# Substitutions in a minibinder against DNA polymerase III subunit chi

The target was DNA polymerase III subunit chi from *Comamonas*.

Target sequence: MPSIAFHFNAPDKLDYACRFIRKALRHDARVTVVAPMDRLRALSGRLWKFAGHEFLAHAVYGDDAQLFALAPVHLVEQAMHSSYHEVLLHLGEYMPEGLEAFDRVVEVVSSFDEEDRAQARQRWRAYQQAGYQIERFDLVLKEGPSA

Starting minibinder: QLELEFLKLFFRQFGPGQNPELEPYYEKAKKGELTDEDAEKIIEIVKKNYPKAAKNFLKYYEKAKKASKKQ

Here is the predicted structure of the unmutated complex.
């Protein structure tokens, strides 16, 4: 049964995702990102530019199956398309299907987008009703000097 | 050869105009004409100019190379 971690007050959810992925790769972890395809494409573009001279290897499901099998980060619309079960980074609207297979689920919540915050509260309640253990982390607004 | 395909991903991050030493290899990568000798030279350029990227890149490059030799 996965642990659920909610990271609140992210000023830019895709920037948080890039920093999370960079940290995970530094610890040799494998990451499954679940989101709608348009958000996955946006994240992929960010990852290629994010850390300057760091190579953040990732692959989107459906593009190149051989490179997908080798990449430590899987960008998928559905968790079932990834064979990695260490951590699910969720950037979608609804509680992801198939999350039971994962060791951890990571949620990130906007500091300003009220629709996103409302959707996150609904997911929180769904996790609670399903009996998951939830931890919360308050992200201090960190423009520039941190990360 | 998976490792040569993996080099194409590197050039998506470090495209043309970013490093003069890599420019001769960009067109070969685009045409699918990279050789093992090209890869060795590219790796040395990457180690010299992008040491953080080299660490991550080589880890996955070597995985791809092993997978390519597996039967």
């Amino acid at each position: 049964m996965p642990s659920i971690a909610f990271h609140f007050n992210a000023p830019d959810k895709l920037d948080y995702a890039c920093r999370f992925i960079r940290k995970a790769l530094r610890h040799d972890a494998r990451v499954t990102v679940v989101a709608p395809m348009d958000r996955l494409r946006a994240l992929s573009g960010r990852l290629w530019k994010f850390a300057g001279h760091e190579f953040l290897a990732h692959a989107v499901y459906g593009d190149d199956a051989q490179l997908f099998a080798l990449a430590p980060v899987h960008l998928v619309e559905q968790a079932m398309h990834s064979s990695y079960h260490e951590v699910l980074l969720h950037l979608g609207e609804y509680m992801p299907e198939g999350l039971e297979a994962f060791d951890r689920v990571v949620e990130v919540v906007s500091s300003f987008d009220e629709e996103d915050r409302a959707q996150a509260r609904q997911r929180w309640r769904a996790y609670q009703q399903a009996g998951y253990q939830i931890e919360r982390f308050d992200l201090v607004l960190k423009e520039g000097p941190s990360a | 050869q998976l490792e040569l395909e993996f080099l194409k991903l590197f050039f998506r991050q470090f495209g043309p105009g970013q490093n003069p030493e890599l420019e001769p290899y960009y067109e070969k990568a685009k045409k699918g004409e990279l050789t093992d000798e090209d890869a060795e030279k590219i790796i040395e350029i990457v180690k010299k100019n992008y040491p953080k990227a080299a660490k991550n890149f080589l880890k996955y490059y070597e995985k791809a190379k092993k997978a390519s030799k597996k039967q």

All structures, and all judgements of whether binding rose, fell or held steady, were computed rather than measured.

## L9F + A67N

The first mutant replaced binder L9, which lay in helix 1 against target W48, F55 and L67, and binder A67, which grazed target L70 from helix 4. Compared with the incumbent (the best design so far, here the starting one), L9F + A67N produced about equivalent predicted binding and was not kept. F9 additionally reached target A57, H58 and A71, while N67 had no stable partner. Packing lost at binder Q13 and K52 may have offset the ring's wider reach.

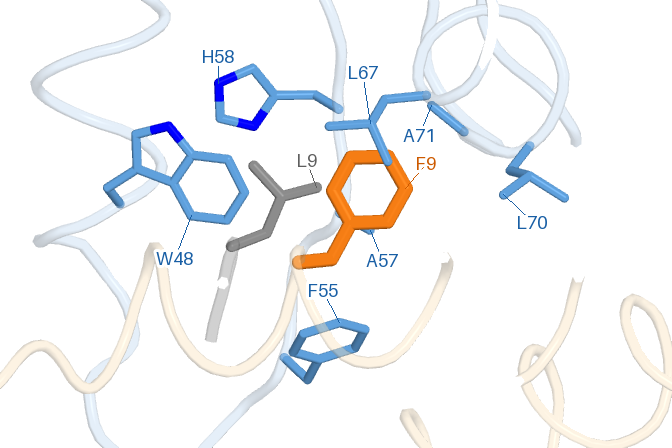
Binder L9F, with the old side chain in gray, the new one in orange and target residues, including W48, F55 and L67, in blue. Dashes in these pictures mark polar contacts in a single prediction; the text follows the consensus of the predictions, so the two can differ.

## A64E

Binder A64, in helix 4, rested on target L70. A64E left the predicted hold on the target looser than the incumbent's. The mutant could not be placed reliably on the target, possibly because a longer, charged side chain was a poor neighbour for leucine.

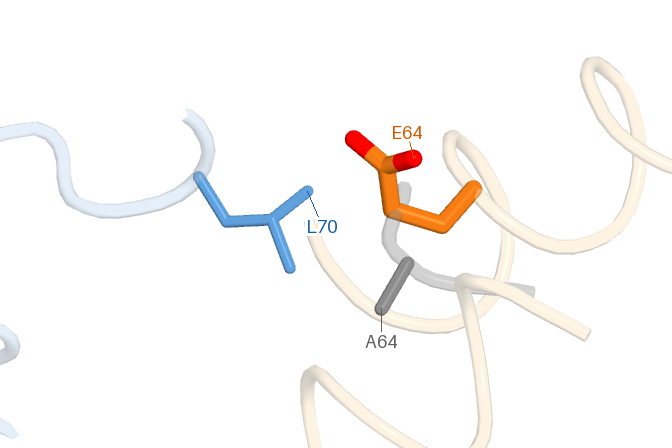
Binder A64E beside target L70.

## Q1M

Binder Q1, at the amino terminus, had no lasting contact with the target. The computed consequence of Q1M was essentially preserved binding, and the incumbent stayed. Methionine found no steady partner either, suggesting that this position lay outside the interface.

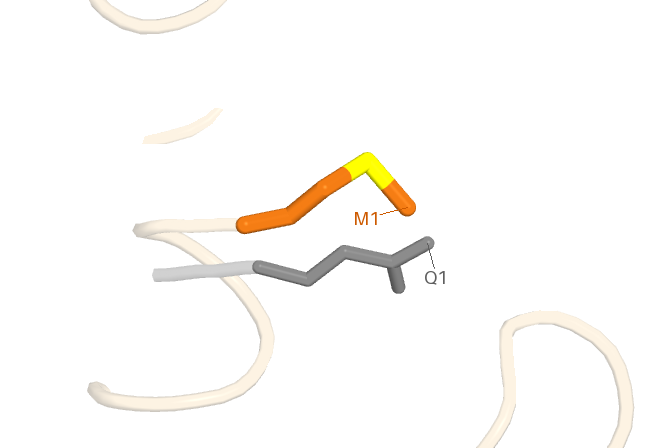
Binder Q1M, with no target residue near enough to be drawn.

## F6Y + Q13F

In helix 1, binder F6 touched target F55, while binder Q13 lay against target W48 and F55 and hydrogen-bonded to the backbone of target G52 and E54. With F6Y + Q13F, the modelled binder appeared to bind less tightly than the incumbent. No dependable arrangement of the complex emerged. The added hydroxyl, the lost amide or both could have been responsible.

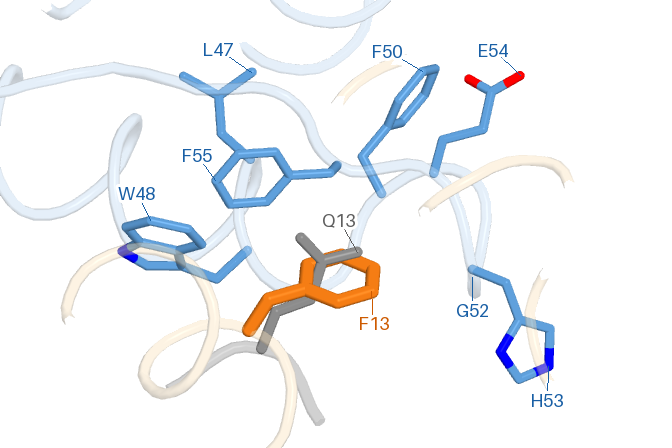
Binder Q13F from the double mutant, near target W48, G52, E54 and F55.

## Q13F

The next mutant carried Q13F alone, removing the amide that bonded to the target backbone. Against the incumbent, it produced roughly equivalent predicted binding and was not adopted. F13 retained only the contact with target W48, and binder K52 left target E54. Aromatic packing may have compensated for the lost hydrogen bonds. The result pointed to F6Y, alone or in combination, as the liability in the preceding pair.

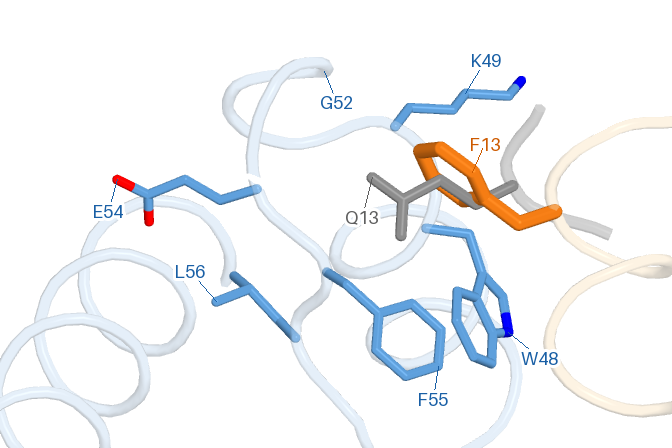
Binder Q13F among target W48, G52, E54 and F55.

## L9W

Binder L9, which touched target W48, F55 and L67, was exchanged for the largest aromatic residue. L9W left the predicted hold much as it was, and the incumbent remained. Tryptophan gained target A57, H58 and A71 but gave up F55. The site seemed able to accommodate a large ring without rewarding bulk for its own sake.

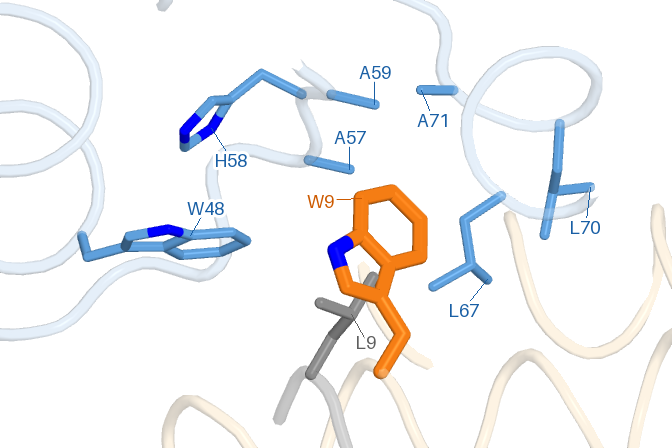
Binder L9W with target W48, A57, H58, L67 and A71.

## L2Y

Near the start of helix 1, binder L2 met target Q66 and L70. The predicted consequence of L2Y was largely preserved binding, so leucine was retained. Tyrosine touched only target L70, and binder Q13 lost its hydrogen bond to target G52. This end of the helix appeared tolerant of a change in side-chain shape.

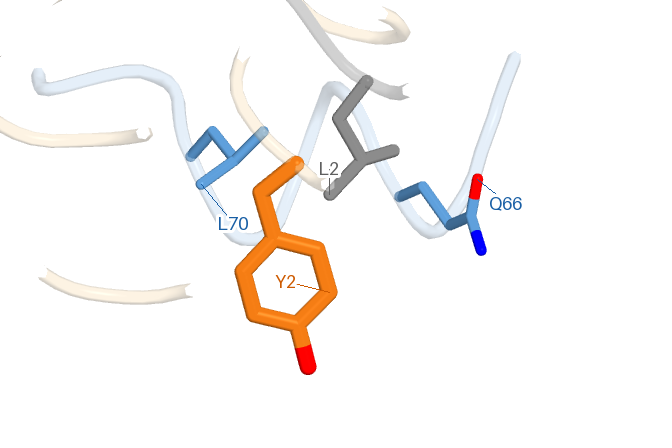
Binder L2Y beside target Q66 and L70.

## E5I

Binder E5, in helix 1, only brushed target L67. With E5I, the binder was predicted to bind more tightly, and this mutant became the incumbent. I5 settled against target Q66, L67 and L70, and binder L9 additionally reached target A57. A branched hydrocarbon probably suited the two target leucines better than a carboxylate, which is costly to withdraw from water.

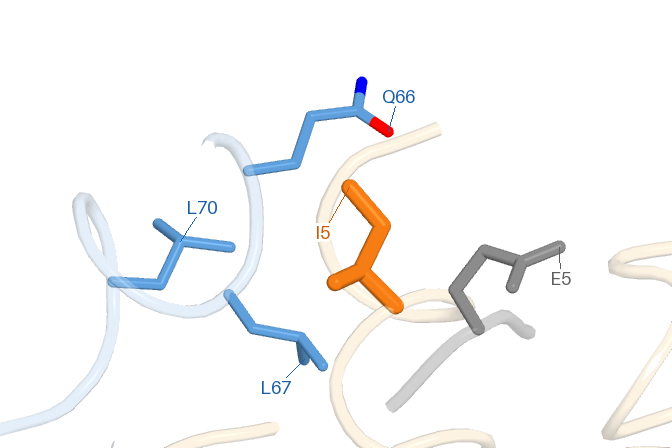
Binder E5I with target Q66, L67 and L70.

## L9Y + F10K

In the new incumbent, binder L9 contacted target W48, F55, A57 and L67, and its neighbour F10 also leaned on target F55. L9Y + F10K produced far looser predicted binding. The model yielded no trustworthy placement. Bringing a hydroxyl and a charge to a largely nonpolar surface was a plausible cause, although the two effects could not be separated.

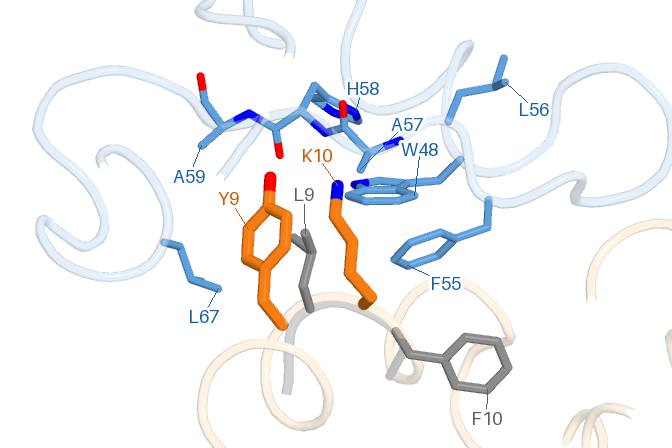
Binder L9Y + F10K, superimposed on the incumbent's pose, near target W48, F55, A57 and L67.

## L9Q

L9Q put a polar side chain of similar size where binder L9 met the same nonpolar patch. It left the computed hold looser than the incumbent's. Q9 kept target W48 and L67 but lost F55 and A57, and new contacts at binder L2 and F6 did not make up the difference. The position probably needed a more hydrophobic side chain.

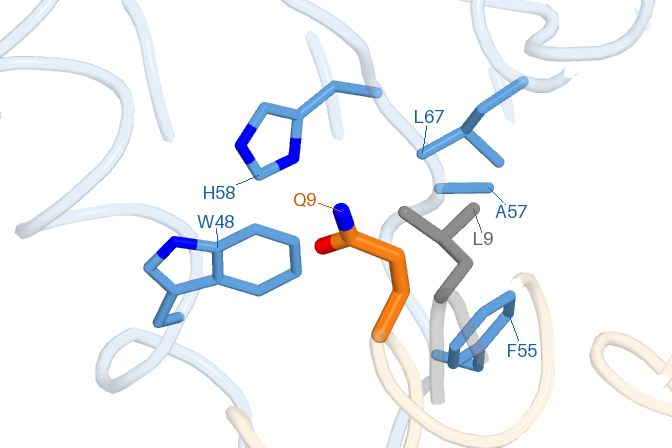
Binder L9Q among target W48, F55, A57 and L67.

## F6H

In the model of this incumbent, binder F6 lay against target L70. The predicted consequence of F6H was weakened binding. The mutant's position on the target was uncertain, so no new contacts could be assigned. A smaller, more polar ring may have been a poorer match for the hydrophobic surface.

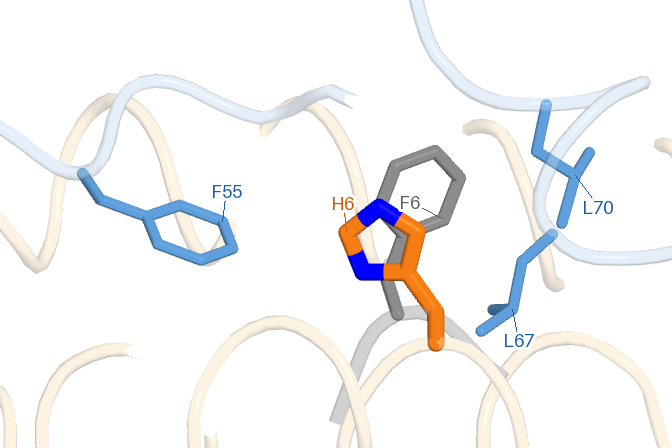
Binder F6H near target F55, L67 and L70.

## K8Q + L9F

Binder K8, in helix 1, formed a salt bridge with target D64, while binder L9 touched target W48, F55, A57 and L67. With K8Q + L9F, the modelled binder appeared to bind more tightly, and both substitutions joined E5I in the incumbent. Q8 traded the salt bridge for contact with target L67, F9 met target W48, F55, A59, L67 and A71, and binder Q13 gained a hydrogen bond to the backbone of target W48. The ring may have filled the patch better, but neither substitution was tested alone, and L9F had earlier brought no gain alongside A67N.

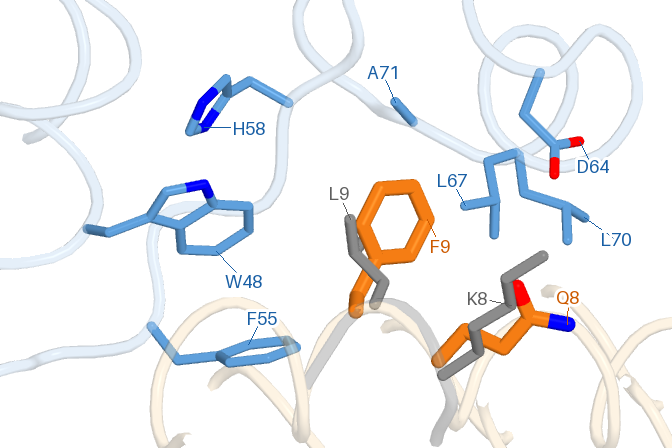
Binder K8Q + L9F with target W48, F55, D64, L67 and A71.

## I5L + N56L

Binder I5 now touched target Q66 and L70. Binder N56, in helix 4, hydrogen-bonded to the backbone of target E54 and rested on target F55. Relative to the incumbent, I5L + N56L produced much looser predicted binding, with no reliable bound arrangement. A leucine side chain cannot make asparagine's hydrogen bond, but the altered branching at position 5 might also have mattered.

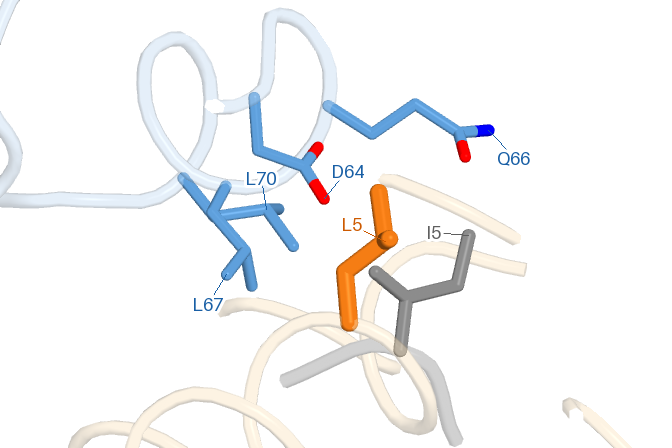
Binder I5L, overlaid on the incumbent's pose, near target Q66, L67 and L70.

## F6M

Binder F6 sat against target F55 in the current incumbent. F6M left the predicted hold far looser. Methionine touched target F55 and L70, but binder I5 lost target L70, binder Q8 lost target L67 and binder Q13 lost its bond to target W48, despite gains at binder L2 and F9. Hydrophobicity alone seemed insufficient here, and the rigid phenyl ring may have helped to seat the helix.

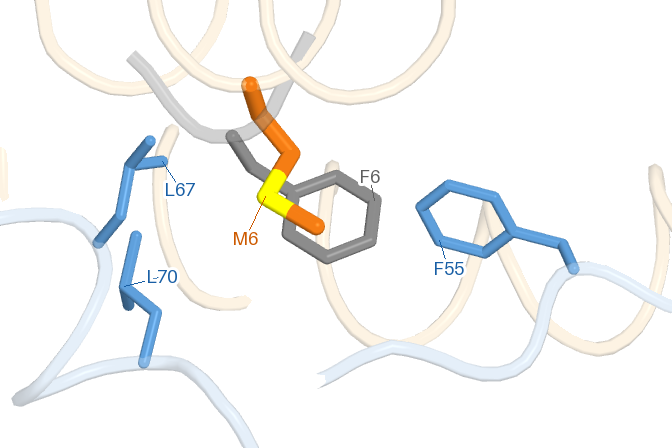
Binder F6M with target F55, L67 and L70.

## K52Y + K63F

Two lysines in binder helix 4 were replaced: K52, which touched target G52, and K63, which only just reached target D28. The computed consequence of K52Y + K63F was greatly weakened binding. No convincing complex was obtained. Added bulk against the target's loops or lost positive charge near its D28 could have contributed.

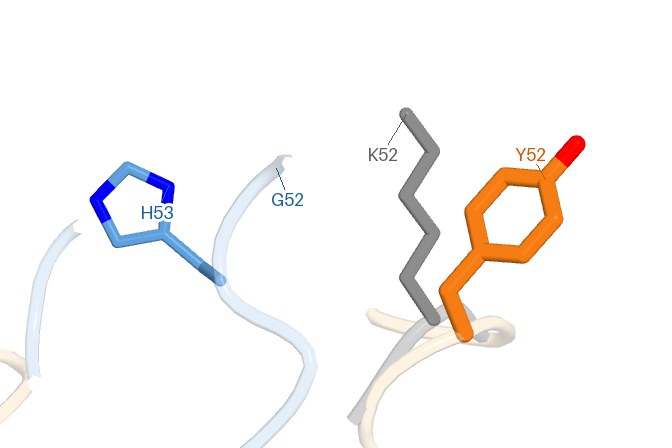
Binder K52Y, placed on the incumbent's pose, beside target G52 and H53.

## F6Y

F6Y, now made alone, added a hydroxyl to the binder ring that contacted target F55. With it, the binder was predicted to bind far less tightly than the incumbent. Y6 touched target F55 and L70, but binder I5, Q8 and F9 lost target L70, L67 and A71, respectively. The hydroxyl was perhaps hard to bury without disturbing its neighbours. Together with the histidine and methionine mutants, this suggested a need for both the shape and the nonpolar character of phenylalanine.

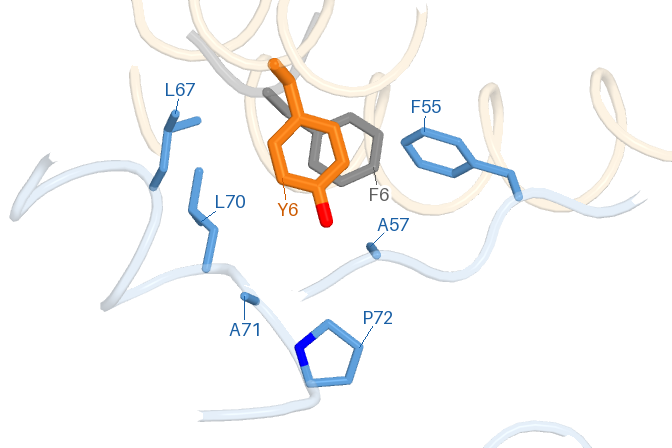
Binder F6Y among target F55, L67, L70 and A71.

## N56I + Y60L

In helix 4, binder N56 bonded to the backbone of target E54 and touched target F55, while binder Y60 lay on target P72. N56I + Y60L produced looser predicted binding than the incumbent. L60 kept target P72, but I56 met target L25 instead of its former partners, and the binder shifted, losing the contacts of its I5 and Q8. The missing hydrogen bond may have allowed the shift, although Y60L could have shared the cost.

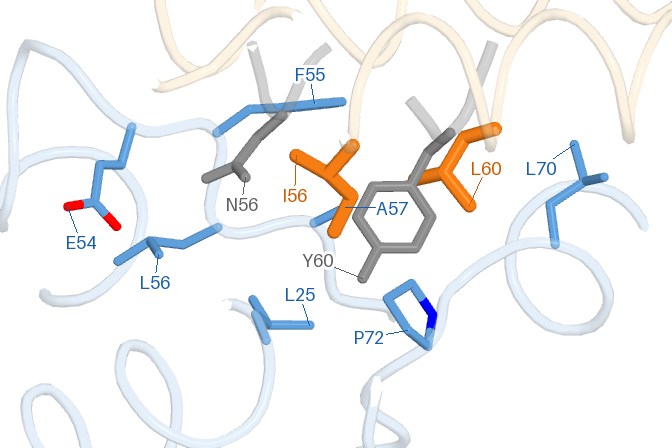
Binder N56I + Y60L with target L25, E54, F55 and P72.

## Q13L + K52Y

Binder Q13 bonded to the backbone of target W48 and H53 and lay against both residues and target F55, while binder K52 touched target G52. Q13L + K52Y left the modelled hold far looser than the incumbent's, and the bound geometry was unresolved. Lost hydrogen bonds offered one explanation. However, Q13F had been tolerated in the starting design and both mutants containing K52Y fared very badly, so the tyrosine was also suspect.

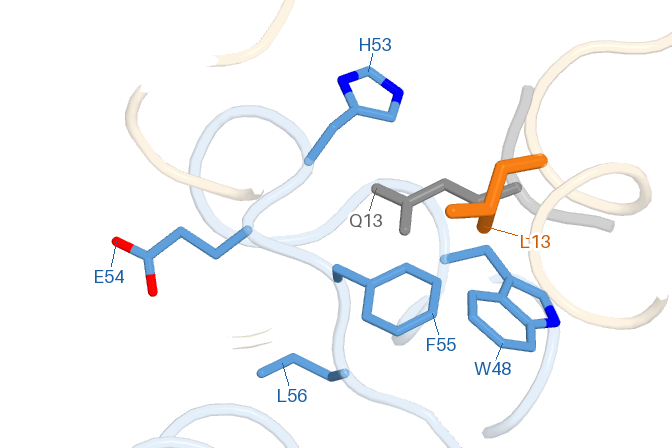
Binder Q13L, superimposed on the incumbent's pose, near target W48, H53 and F55.

## F10V

Binder F10, in helix 1, leaned on target F55. The predicted consequence of F10V was greatly strengthened binding, and the mutant became the incumbent. Valine still touched target F55, binder F9 gained target A57, and binder K52 left target G52. These modest changes did not explain so large a gain, though a smaller side chain may have eased crowding around target F55.

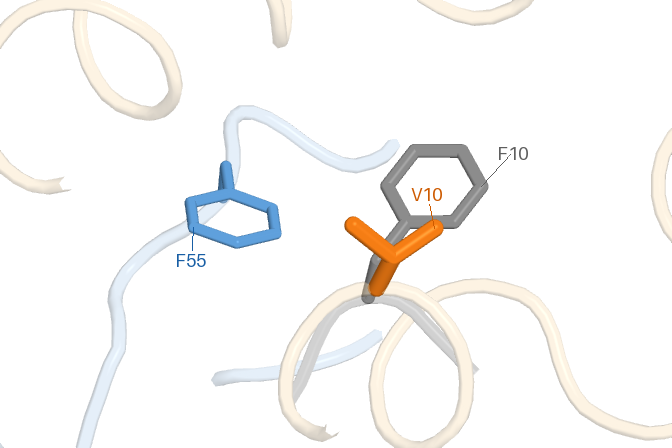
Binder F10V beside target F55.

## E5I + K8Q + L9F + F10V

The best design overall carried these four substitutions. It was predicted to bind far more tightly than the starting design, and its interface was modelled with confidence.

Final minibinder: QLELIFLQFVFRQFGPGQNPELEPYYEKAKKGELTDEDAEKIIEIVKKNYPKAAKNFLKYYEKAKKASKKQ

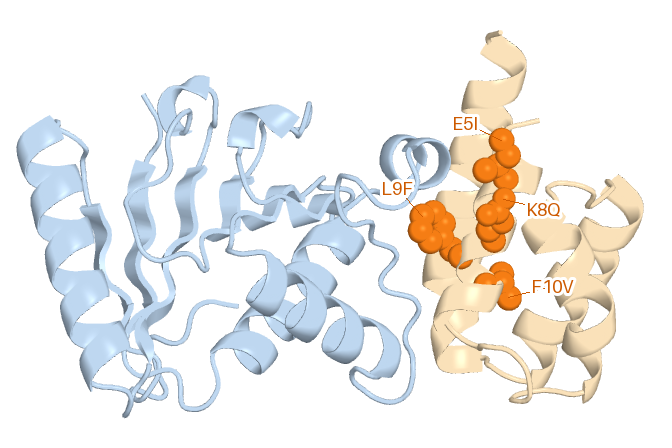
The whole final complex, with the target in pale blue, the binder in pale orange and the side chains that differ from the start as orange spheres.

The predictions favored a binder whose helix 1 covered target W48, F55, L67 and L70 with well-fitted hydrophobic side chains: isoleucine at position 5, phenylalanine at 6, a large nonpolar residue at 9 and the compact valine at 10. At position 9, phenylalanine was favored when paired with Q8. Polar contacts surrounded this core in the final model. Binder Q13 and N56 bonded to the target backbone, binder K59 and K63 formed salt bridges with target D28, and binder Y60 bonded to the backbone of target L25 while lying on target P72. None of these was individually shown to be essential.

The predictions disfavored tyrosine, histidine or methionine at binder position 6, glutamine at 9 and glutamate at 64. They also disfavored L9Y + F10K and every pair that replaced binder K52 or N56, although the cost could not be assigned to one member of a pair. Overall, they favored close nonpolar fit around target F55 and the nearby leucines over added bulk or polarity.